# Substitutions in a minibinder against a Terrabacteria response regulator

The target was a Terrabacteria group response regulator with a CheY-like receiver domain and a winged-helix DNA-binding domain.

Target sequence, possibly a single domain of the protein: MDIPGRRARVNGVDVDLTKREFDLLAVLAEHKTAVLSRAQLLELVWGYDFAADTNVVDVFIGYLRRKLEAGGGPRLLHTVRGVGFVLRMQ

Starting minibinder sequence: NDLFLNFLVILLKMPRRAIRARRTGRRREARRNERELERAVKKALKNFNPAEAALLKLLIKFARKILRGDDDDDEPIRRLRRRRRRKKKKKKR

Here is the predicted structure of the unmutated complex.
């Protein structure tokens, strides 16, 4: 009765979100259609960790985008160059 | 019309609210939030195309994992931040 964590599959692809990826998606969804800057996302998702490089935001956006679009899912996560990121329907 | 996006927002917010209620001793509220999530799940799966439903099923699975309290830390990026200022006790200026 000690089965390790299970993974979800989307069209044969093993897709799983970490807690941080889920929190990032939740913050973007809470502000849906609003473009959030890297600094805003860093503060809202990672808190007052001012030493963290804003590059961490880009890394997690990449993880999240890949997982959301796996198996042909809708494109929800968009980059606005020079501004930040937004969650919206195409 | 952002019906899918609006529902996505609901799905993503409910687990955090339920955890907060449970941590503050409001277990009845936490159970209410869980039931609300389940009702929203059933409605969402009827209203959306297969690709949308597949994404929602993924998010629902994670929401249920979080509600059970089986939380996993984000290990890859968390390791990058471990050597940071949090351990120096001068976080607030």
């Amino acid at each position: 009765m000690d089965i390790p964590g299970r993974r979800a599959r989307v069209n044969g692809v093993d897709v799983d979100l970490t807690k941080r990826e889920f929190d990032l998606l939740a913050v973007l969804a809470e502000h849906k259609t609003a473009v959030l800057s890297r600094a805003q996302l860093l503060e809202l998702v990672w808190g007052y960790d001012f030493a963290a490089d804003t590059n961490v935001v880009d890394v997690f956006i990449g993880y999240l985008r890949r997982k959301l679009e796996a198996g042909g899912g809708p494109r929800l996560l968009h980059t606005v160059r020079g501004v930040g990121f937004v969650l919206r329907m195409q | 019309n952002d019906l899918f996006l609006n529902f996505l927002v609901i799905l993503l917010k409910m687990p955090r609210r339920a955890i907060r209620a449970r941590r503050t001793g409001r277990r009845r509220e936490a159970r209410r939030n869980e039931r609300e999530l389940e009702r929203a799940v059933k409605k969402a799966l009827k209203n959306f195309n297969p690709a949308e439903a597949a994404l929602l099923k993924l998010l629902i699975k994670f929401a249920r994992k979080i509600l059970r309290g089986d939380d996993d830390d984000d290990e890859p990026i968390r390791r990058l931040r471990r050597r940071r200022r949090r351990k120096k006790k001068k976080k607030k200026r």

All structures and effects on binding described here were computed, and none was tested by experiment.

## Trial 1: Lys91Asn

Lys91, in the binder's C-terminal tail, had no stable contact with the target and was replaced by asparagine. Predicted binding was essentially unchanged, so the starting sequence remained the working design. Asn91 made no lasting contact either, which probably explains why losing the charge mattered little.

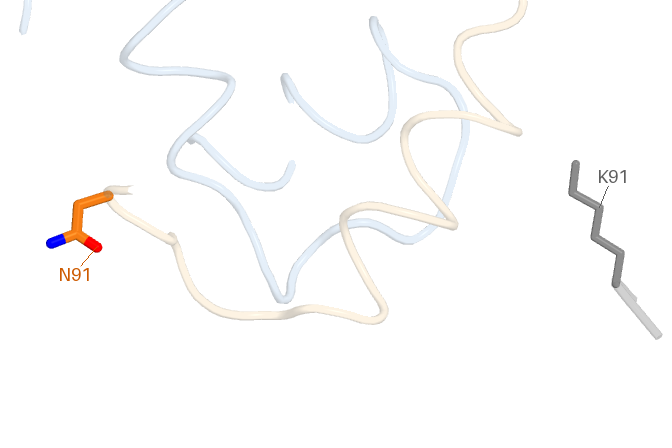
Lys91Asn, with the old binder laid onto the new pose, the old side chain gray and the new one orange; target residues, blue in close-ups, are too distant to appear here. The close-ups each come from a single predicted structure, whose polar contacts are dashed; the text goes by what most predictions agree on, which may be fewer bonds.

## Trial 2: Asp72Arg

This substitution reversed the charge of Asp72, a binder loop residue with no consistent partner on the target. The modelled interface neither improved nor deteriorated, and the change was dropped. Although the binder shifted, Arg72 found no partner, suggesting that charge here had little bearing on this interface.

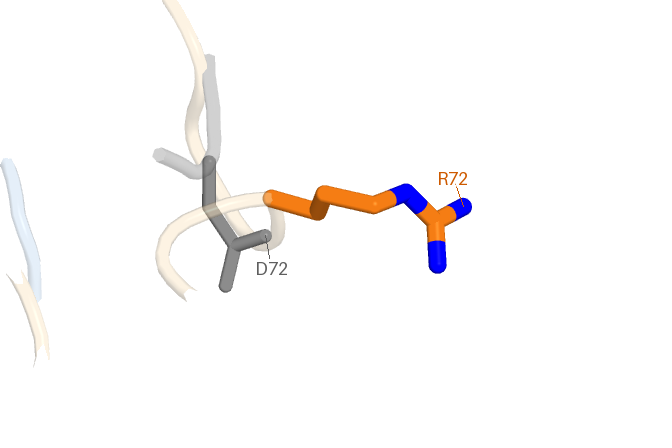
Asp72Arg, with the old binder overlaid on the new pose and no target residue near enough to draw.

## Trial 3: Arg84Glu

Arg84, in the binder's fourth helix, lay against target Asp49 and formed a salt bridge with it. Replacing it with glutamate left predicted binding about the same, and the working design stood. Glu84 had no stable contact, the binder moved, and the salt bridge from binder Lys65 to target Asp16 also disappeared. Neither ion pair appeared essential, as is common for charges exposed to water.

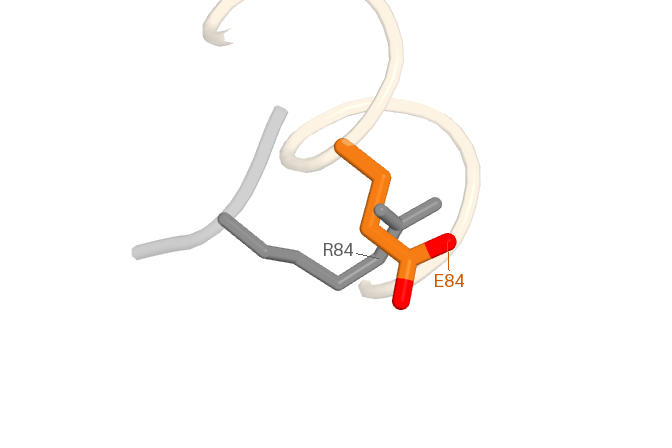
Arg84Glu, with the old binder laid onto the new pose and no target residue within drawing range.

## Trial 4: Leu58Met

In the binder's third helix, Leu58 rested on target Val15 and was exchanged for methionine. The modelled interface was comparable, and leucine stayed. Met58 still met Val15 despite a shift in pose, so one flexible nonpolar side chain seemed able to stand in for the other.

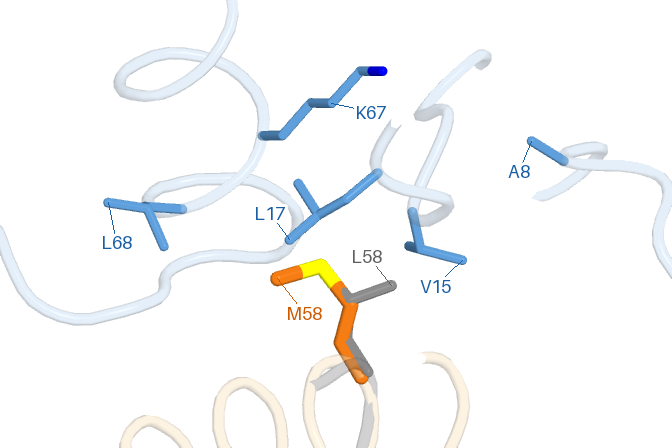
Leu58Met beside target Ala8, Val15, Leu17, Lys67 and Leu68.

## Trial 5: Ala51Gln and Arg84His

This trial changed binder Ala51, which sat in the third helix against target Gly73, together with Arg84, the partner of target Asp49. The pair made no appreciable difference to predicted binding and was not kept.

Gln51 only grazed the target loop from Gly72 to Pro74, and His84 held no contact. In the shifted pose, binder Lys13 gained a salt bridge to target Glu30, while binder Leu58 left target Val15. The gains and losses may have offset each other.

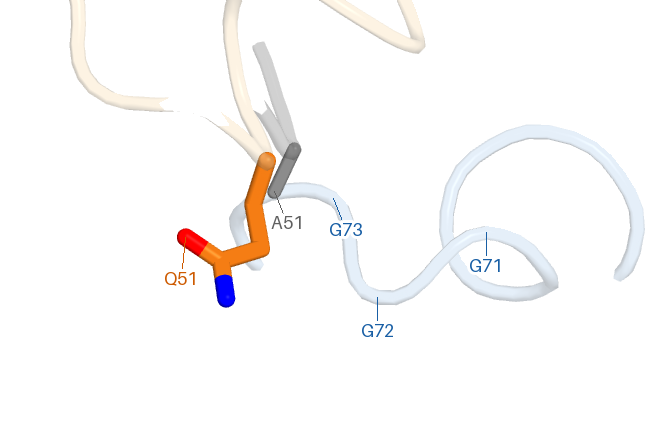
Ala51Gln next to target Gly71, Gly72 and Gly73.

## Trial 6: Asn6Phe, Ala51Gly, Leu58Ser and Arg81Glu

Asn6, in the binder's first helix, hydrogen-bonded to target Lys32. Binder Ala51 and Leu58 touched target Gly73 and Val15 respectively, and Arg81, in the fourth helix, lay near the similarly charged target Arg20. Together, the substitutions were predicted to weaken binding, and they were discarded.

The variant could not be placed reliably on the target, so its contacts were unknown. Glycine and serine tend to destabilize helices, and serine offers little nonpolar surface. Either effect could have contributed, but no substitution could be singled out.

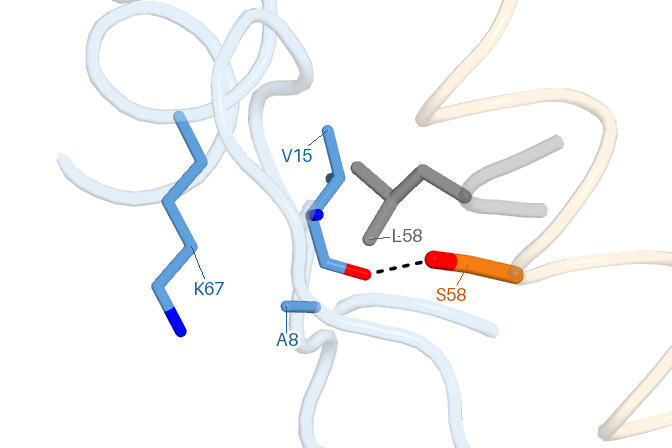
Leu58Ser with target Ala8, Val15 and Lys67.

## Trial 7: Leu5Met

Methionine replaced Leu5, which reached from the binder's first helix to target Lys32, Leu87, Arg88 and Met89. Predicted binding stayed level, leaving the working design as it was. The variant's pose was uncertain, so contacts could not explain the result.

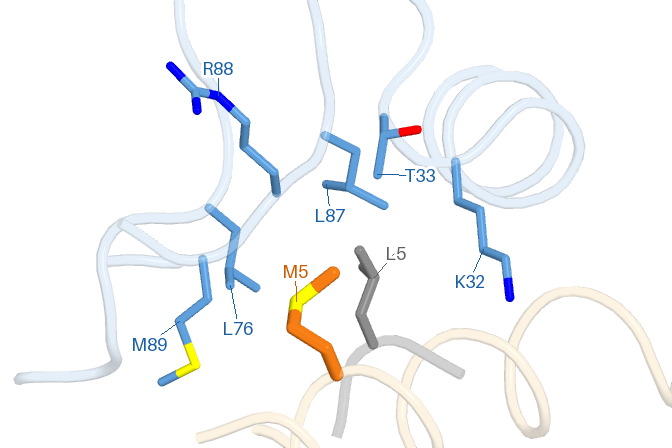
Leu5Met among target Lys32, Thr33, Leu76, Leu87, Arg88 and Met89.

## Trial 8: Arg84Ser

Binder Arg84, salt-bridged to target Asp49, was shortened to serine. This was computed to have little effect on binding and was not adopted. No dependable pose emerged for the variant. Taken with the glutamate and histidine variants, the result suggested that the starting design relied little on this arginine.

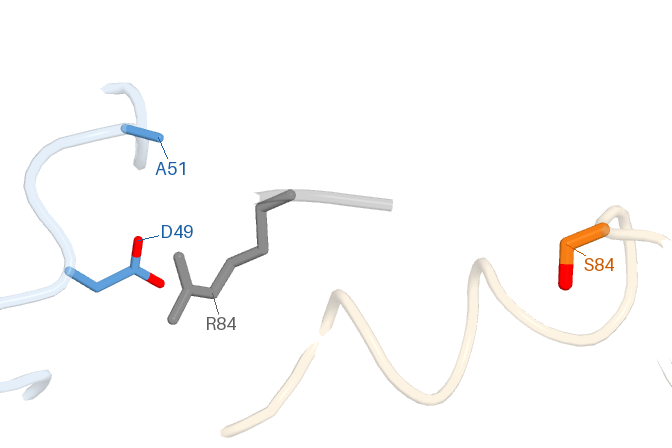
Arg84Ser, with the variant laid onto the earlier design's pose, near target Asp49 and Ala51.

## Trial 9: Phe62Val

Phe62, in the binder's third helix, pressed against target Leu17 and Phe22 and was replaced by the smaller valine. The modelled interface improved, and this variant became the working design.

Val62 kept both partners. The binder settled into a different position, bringing its Ala63 against target Phe22 and its Ile66 against target Lys19. The aromatic ring had probably been too bulky for this nonpolar patch, whereas valine could cover it and still let neighbouring residues reach the surface.

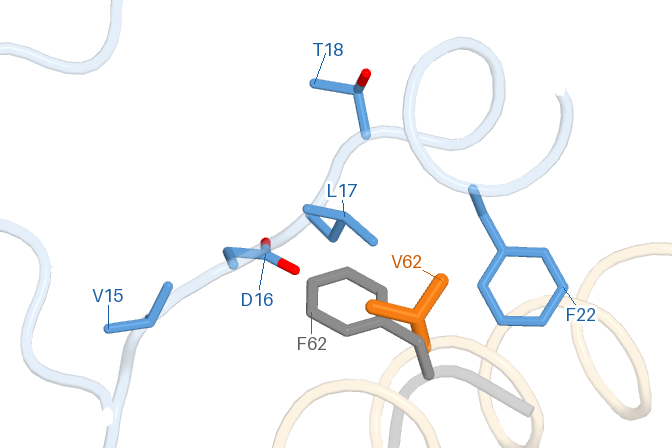
Phe62Val facing target Val15, Asp16, Leu17, Thr18 and Phe22.

## Trial 10: Pro76Leu

Pro76, near the start of the binder's fourth helix, made no persistent contact with the target. Leucine in its place was predicted to strengthen binding and was carried forward.

Leu76 lay against target Phe60, and the pose changed again. Binder Ile77 reached target Trp46, while binder Asp73 met target Thr18 and hydrogen-bonded to the backbone of target Arg20. In exchange, binder Leu5 and Asn6 lost their hold on target Lys32, and binder Leu59 left target Leu25. Covering the target's aromatic side chains likely outweighed these losses, though removing proline's backbone constraint may also have helped.

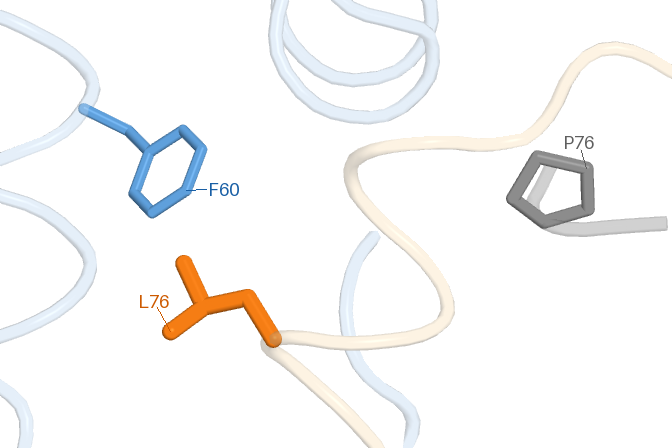
Pro76Leu and target Phe60, with the old binder overlaid on the new pose.

## Trial 11: Asp73Asn and Arg81Lys

Binder loop residue Asp73 lay along target Thr18, Lys19 and Arg20, hydrogen-bonding to Thr18 and the Arg20 backbone. Binder Arg81 only brushed target Trp46. With asparagine and lysine in their places, predicted binding was much the same, and neither was retained.

Neither new residue kept a stable contact, and binder Ile77 came away from target Trp46 as the pose moved. The contacts did not explain why these losses cost so little.

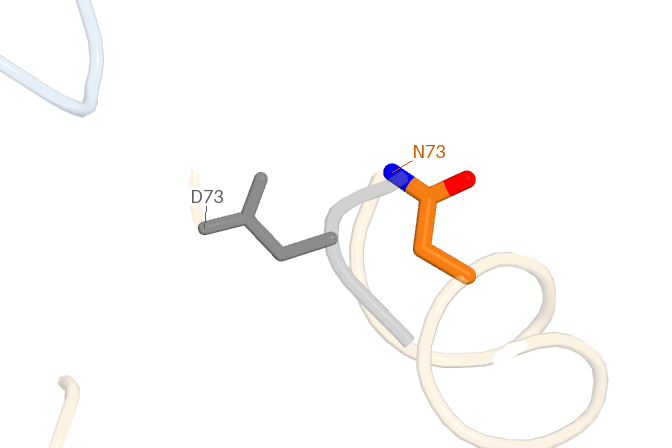
Asp73Asn, with the old binder laid onto the new pose and no target residue close enough to show.

## Trial 12: Val9Met and Asp73Lys

Val9, in the binder's first helix, touched target Ala29 and became methionine. Binder Asp73, lying along target Thr18 to Arg20, became lysine. The modelled interface deteriorated, so both were set aside.

Met9 reached target Ala29 and Glu30, while Lys73 had no lasting partner. The repositioned binder brought its Glu52 onto target Met89 but pulled its Ile77 off target Trp46. Since the Asn73 variant had shed similar contacts without penalty, their loss alone was an unlikely cause. Repulsion of lysine by target Lys19 and Arg20, or crowding by methionine, may have been responsible.

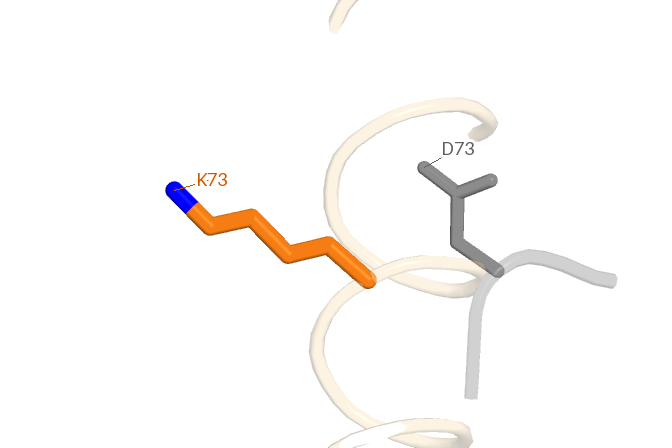
Asp73Lys, with the old binder overlaid on the new pose and no target residue in drawing range.

## Trial 13: Arg16Leu

Arg16, in the binder's first helix, made only glancing contact with target Asp23, Val27, Glu30 and Leu44. Changing it to leucine was predicted to weaken binding greatly, and arginine stayed.

No trustworthy pose was obtained for the variant, and the light original contacts did not account for so large an effect. One possibility is that arginine's charge complemented target Asp23 and Glu30, an attraction that needs no tight packing.

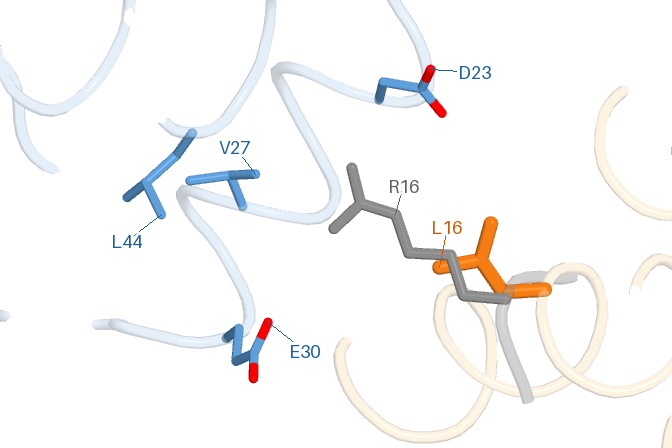
Arg16Leu near target Asp23, Val27, Glu30 and Leu44.

## Trial 14: Ile19Arg, Lys61Arg, Asp72Arg and Ile77Asp

Binder Ile19, in the first helix, and Asp72, in the loop, had no regular target partners. Lys61, in the third helix, skimmed target Asp16, and Ile77, in the fourth, rested on target Arg20 and Trp46. The combined substitutions improved the modelled interface, and all entered the working design.

Asp77 stayed against Arg20, now forming a salt bridge with it and a hydrogen bond with Trp46. Binder Arg61 touched target Ala8, while Arg19 and Arg72 made no stable contact. Binder Arg16 gained a salt bridge to target Glu30. Binder Asp74 took over from Asp73 against target Thr18, though near the like charge of target Glu21, and Asp73 lost its hydrogen bond to the Arg20 backbone.

Aspartate suits both a positive arginine and tryptophan's ring NH, making Asp77 a plausible contributor, but it was never tried alone.

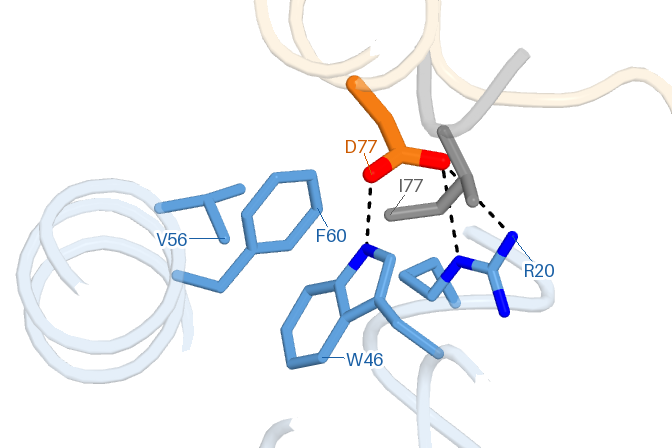
Ile77Asp with target Arg20, Trp46, Val56 and Phe60, the old binder laid onto the new pose.

## Trial 15: Leu5Val, Leu12Met, Ala51Glu and Arg81Val

In the binder's first helix, Leu5 grazed target Lys32, and Leu12 nestled against target Phe22, Leu25 and Ala26. Binder Ala51 lightly touched target Asn11 and Gly72 to Pro74, while binder Arg81 sat near target Arg20. With these positions substituted, the modelled interface deteriorated sharply, and the variant was rejected.

Val5 lay against Lys32, Met12 kept leucine's partners, Glu51 met target Gly73, and Val81 reached target Trp46, Phe50 and Val56. As the pose shifted, binder Glu52 gained target Met89, and binder Leu55 gained target Pro74 and Leu76. However, binder Leu59 left target Phe22, and binder Ile66 left target Lys19. Loosening this central packing may have outweighed the additions, but the contacts gave no clear explanation.

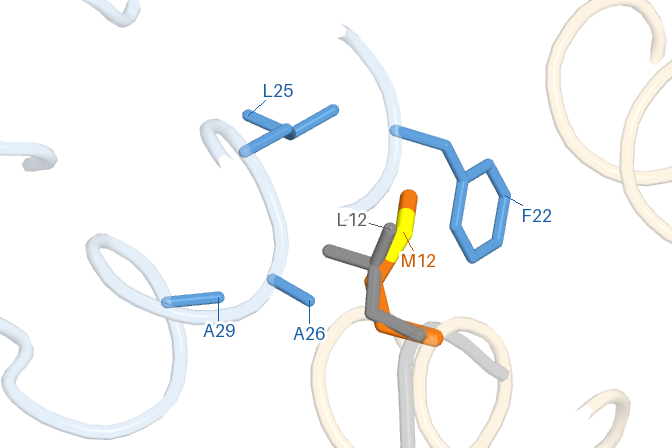
Leu12Met against target Phe22, Leu25, Ala26 and Ala29.

## Trial 16: Leu5Met and Leu55Ile

Binder Leu5, in marginal contact with target Lys32, became methionine, and Leu55, in the third helix against target Leu68, became isoleucine. The pair was predicted to strengthen binding and was kept.

Met5 lay against target Met89, and Ile55 touched target Pro74 as well as Leu68. Binder Leu12, Glu52 and Leu58 gained contacts with target Ala29, Pro74 and Asp16 respectively, suggesting a closer fit across both helices. Leu5Met alone had been neutral in the starting design, so the benefit could have come from Ile55, from the pairing, or from methionine's altered surroundings.

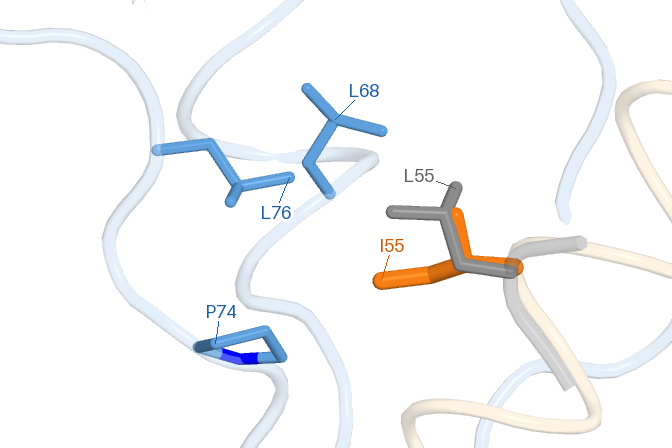
Leu55Ile beside target Leu68, Pro74 and Leu76.

## The final design

The best design carried Leu5Met, Ile19Arg, Leu55Ile, Lys61Arg, Phe62Val, Asp72Arg, Pro76Leu and Ile77Asp. It was predicted to bind far better than the starting design, and its interface was modelled with confidence.

Final sequence: NDLFMNFLVILLKMPRRARRARRTGRRREARRNERELERAVKKALKNFNPAEAAILKLLIRVARKILRGDDRDDELDRRLRRRRRRKKKKKKR

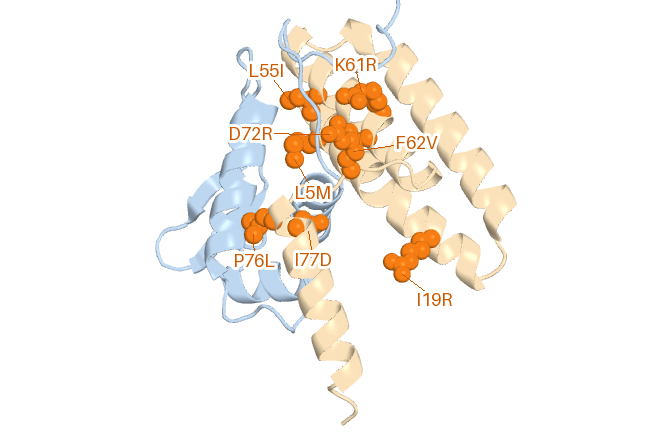
The final complex, with the target pale blue, the binder pale orange and side chains that differ from the start as orange spheres.

## What the predictions favored

The predictions favored nonpolar side chains of moderate size around target Phe22, which binder Leu12, Pro15, Leu59, Val62, Ala63 and Ile66 all touched. At position 62, valine did better than phenylalanine. Binder Phe4, Met5 and Ile55 covered the patch formed by target Leu68, Pro74, Leu76 and Met89. In the fourth helix, leucine was preferred to proline at position 76, facing target Phe60, while Leu80 covered target Phe50 and Val56.

Around this packing, the favored design supplied complementary charges: binder Arg16 for target Glu30, binder Arg61 and Lys65 for target Asp16, binder Arg83 for target Asp53, and binder Asp77 for target Arg20, with a hydrogen bond to target Trp46. Of these, only Arg16 was examined alone.

The predictions argued against making position 16 nonpolar. Less certainly, because the changes came in groups, they disfavored lysine at 73 beside the target's basic residues, glycine or serine in the third helix, and combinations that drew that helix away from target Phe22 and Lys19. Substitutions at binder positions 72, 84 and 91 mattered little in the starting design, and added contacts alone did not ensure stronger predicted binding.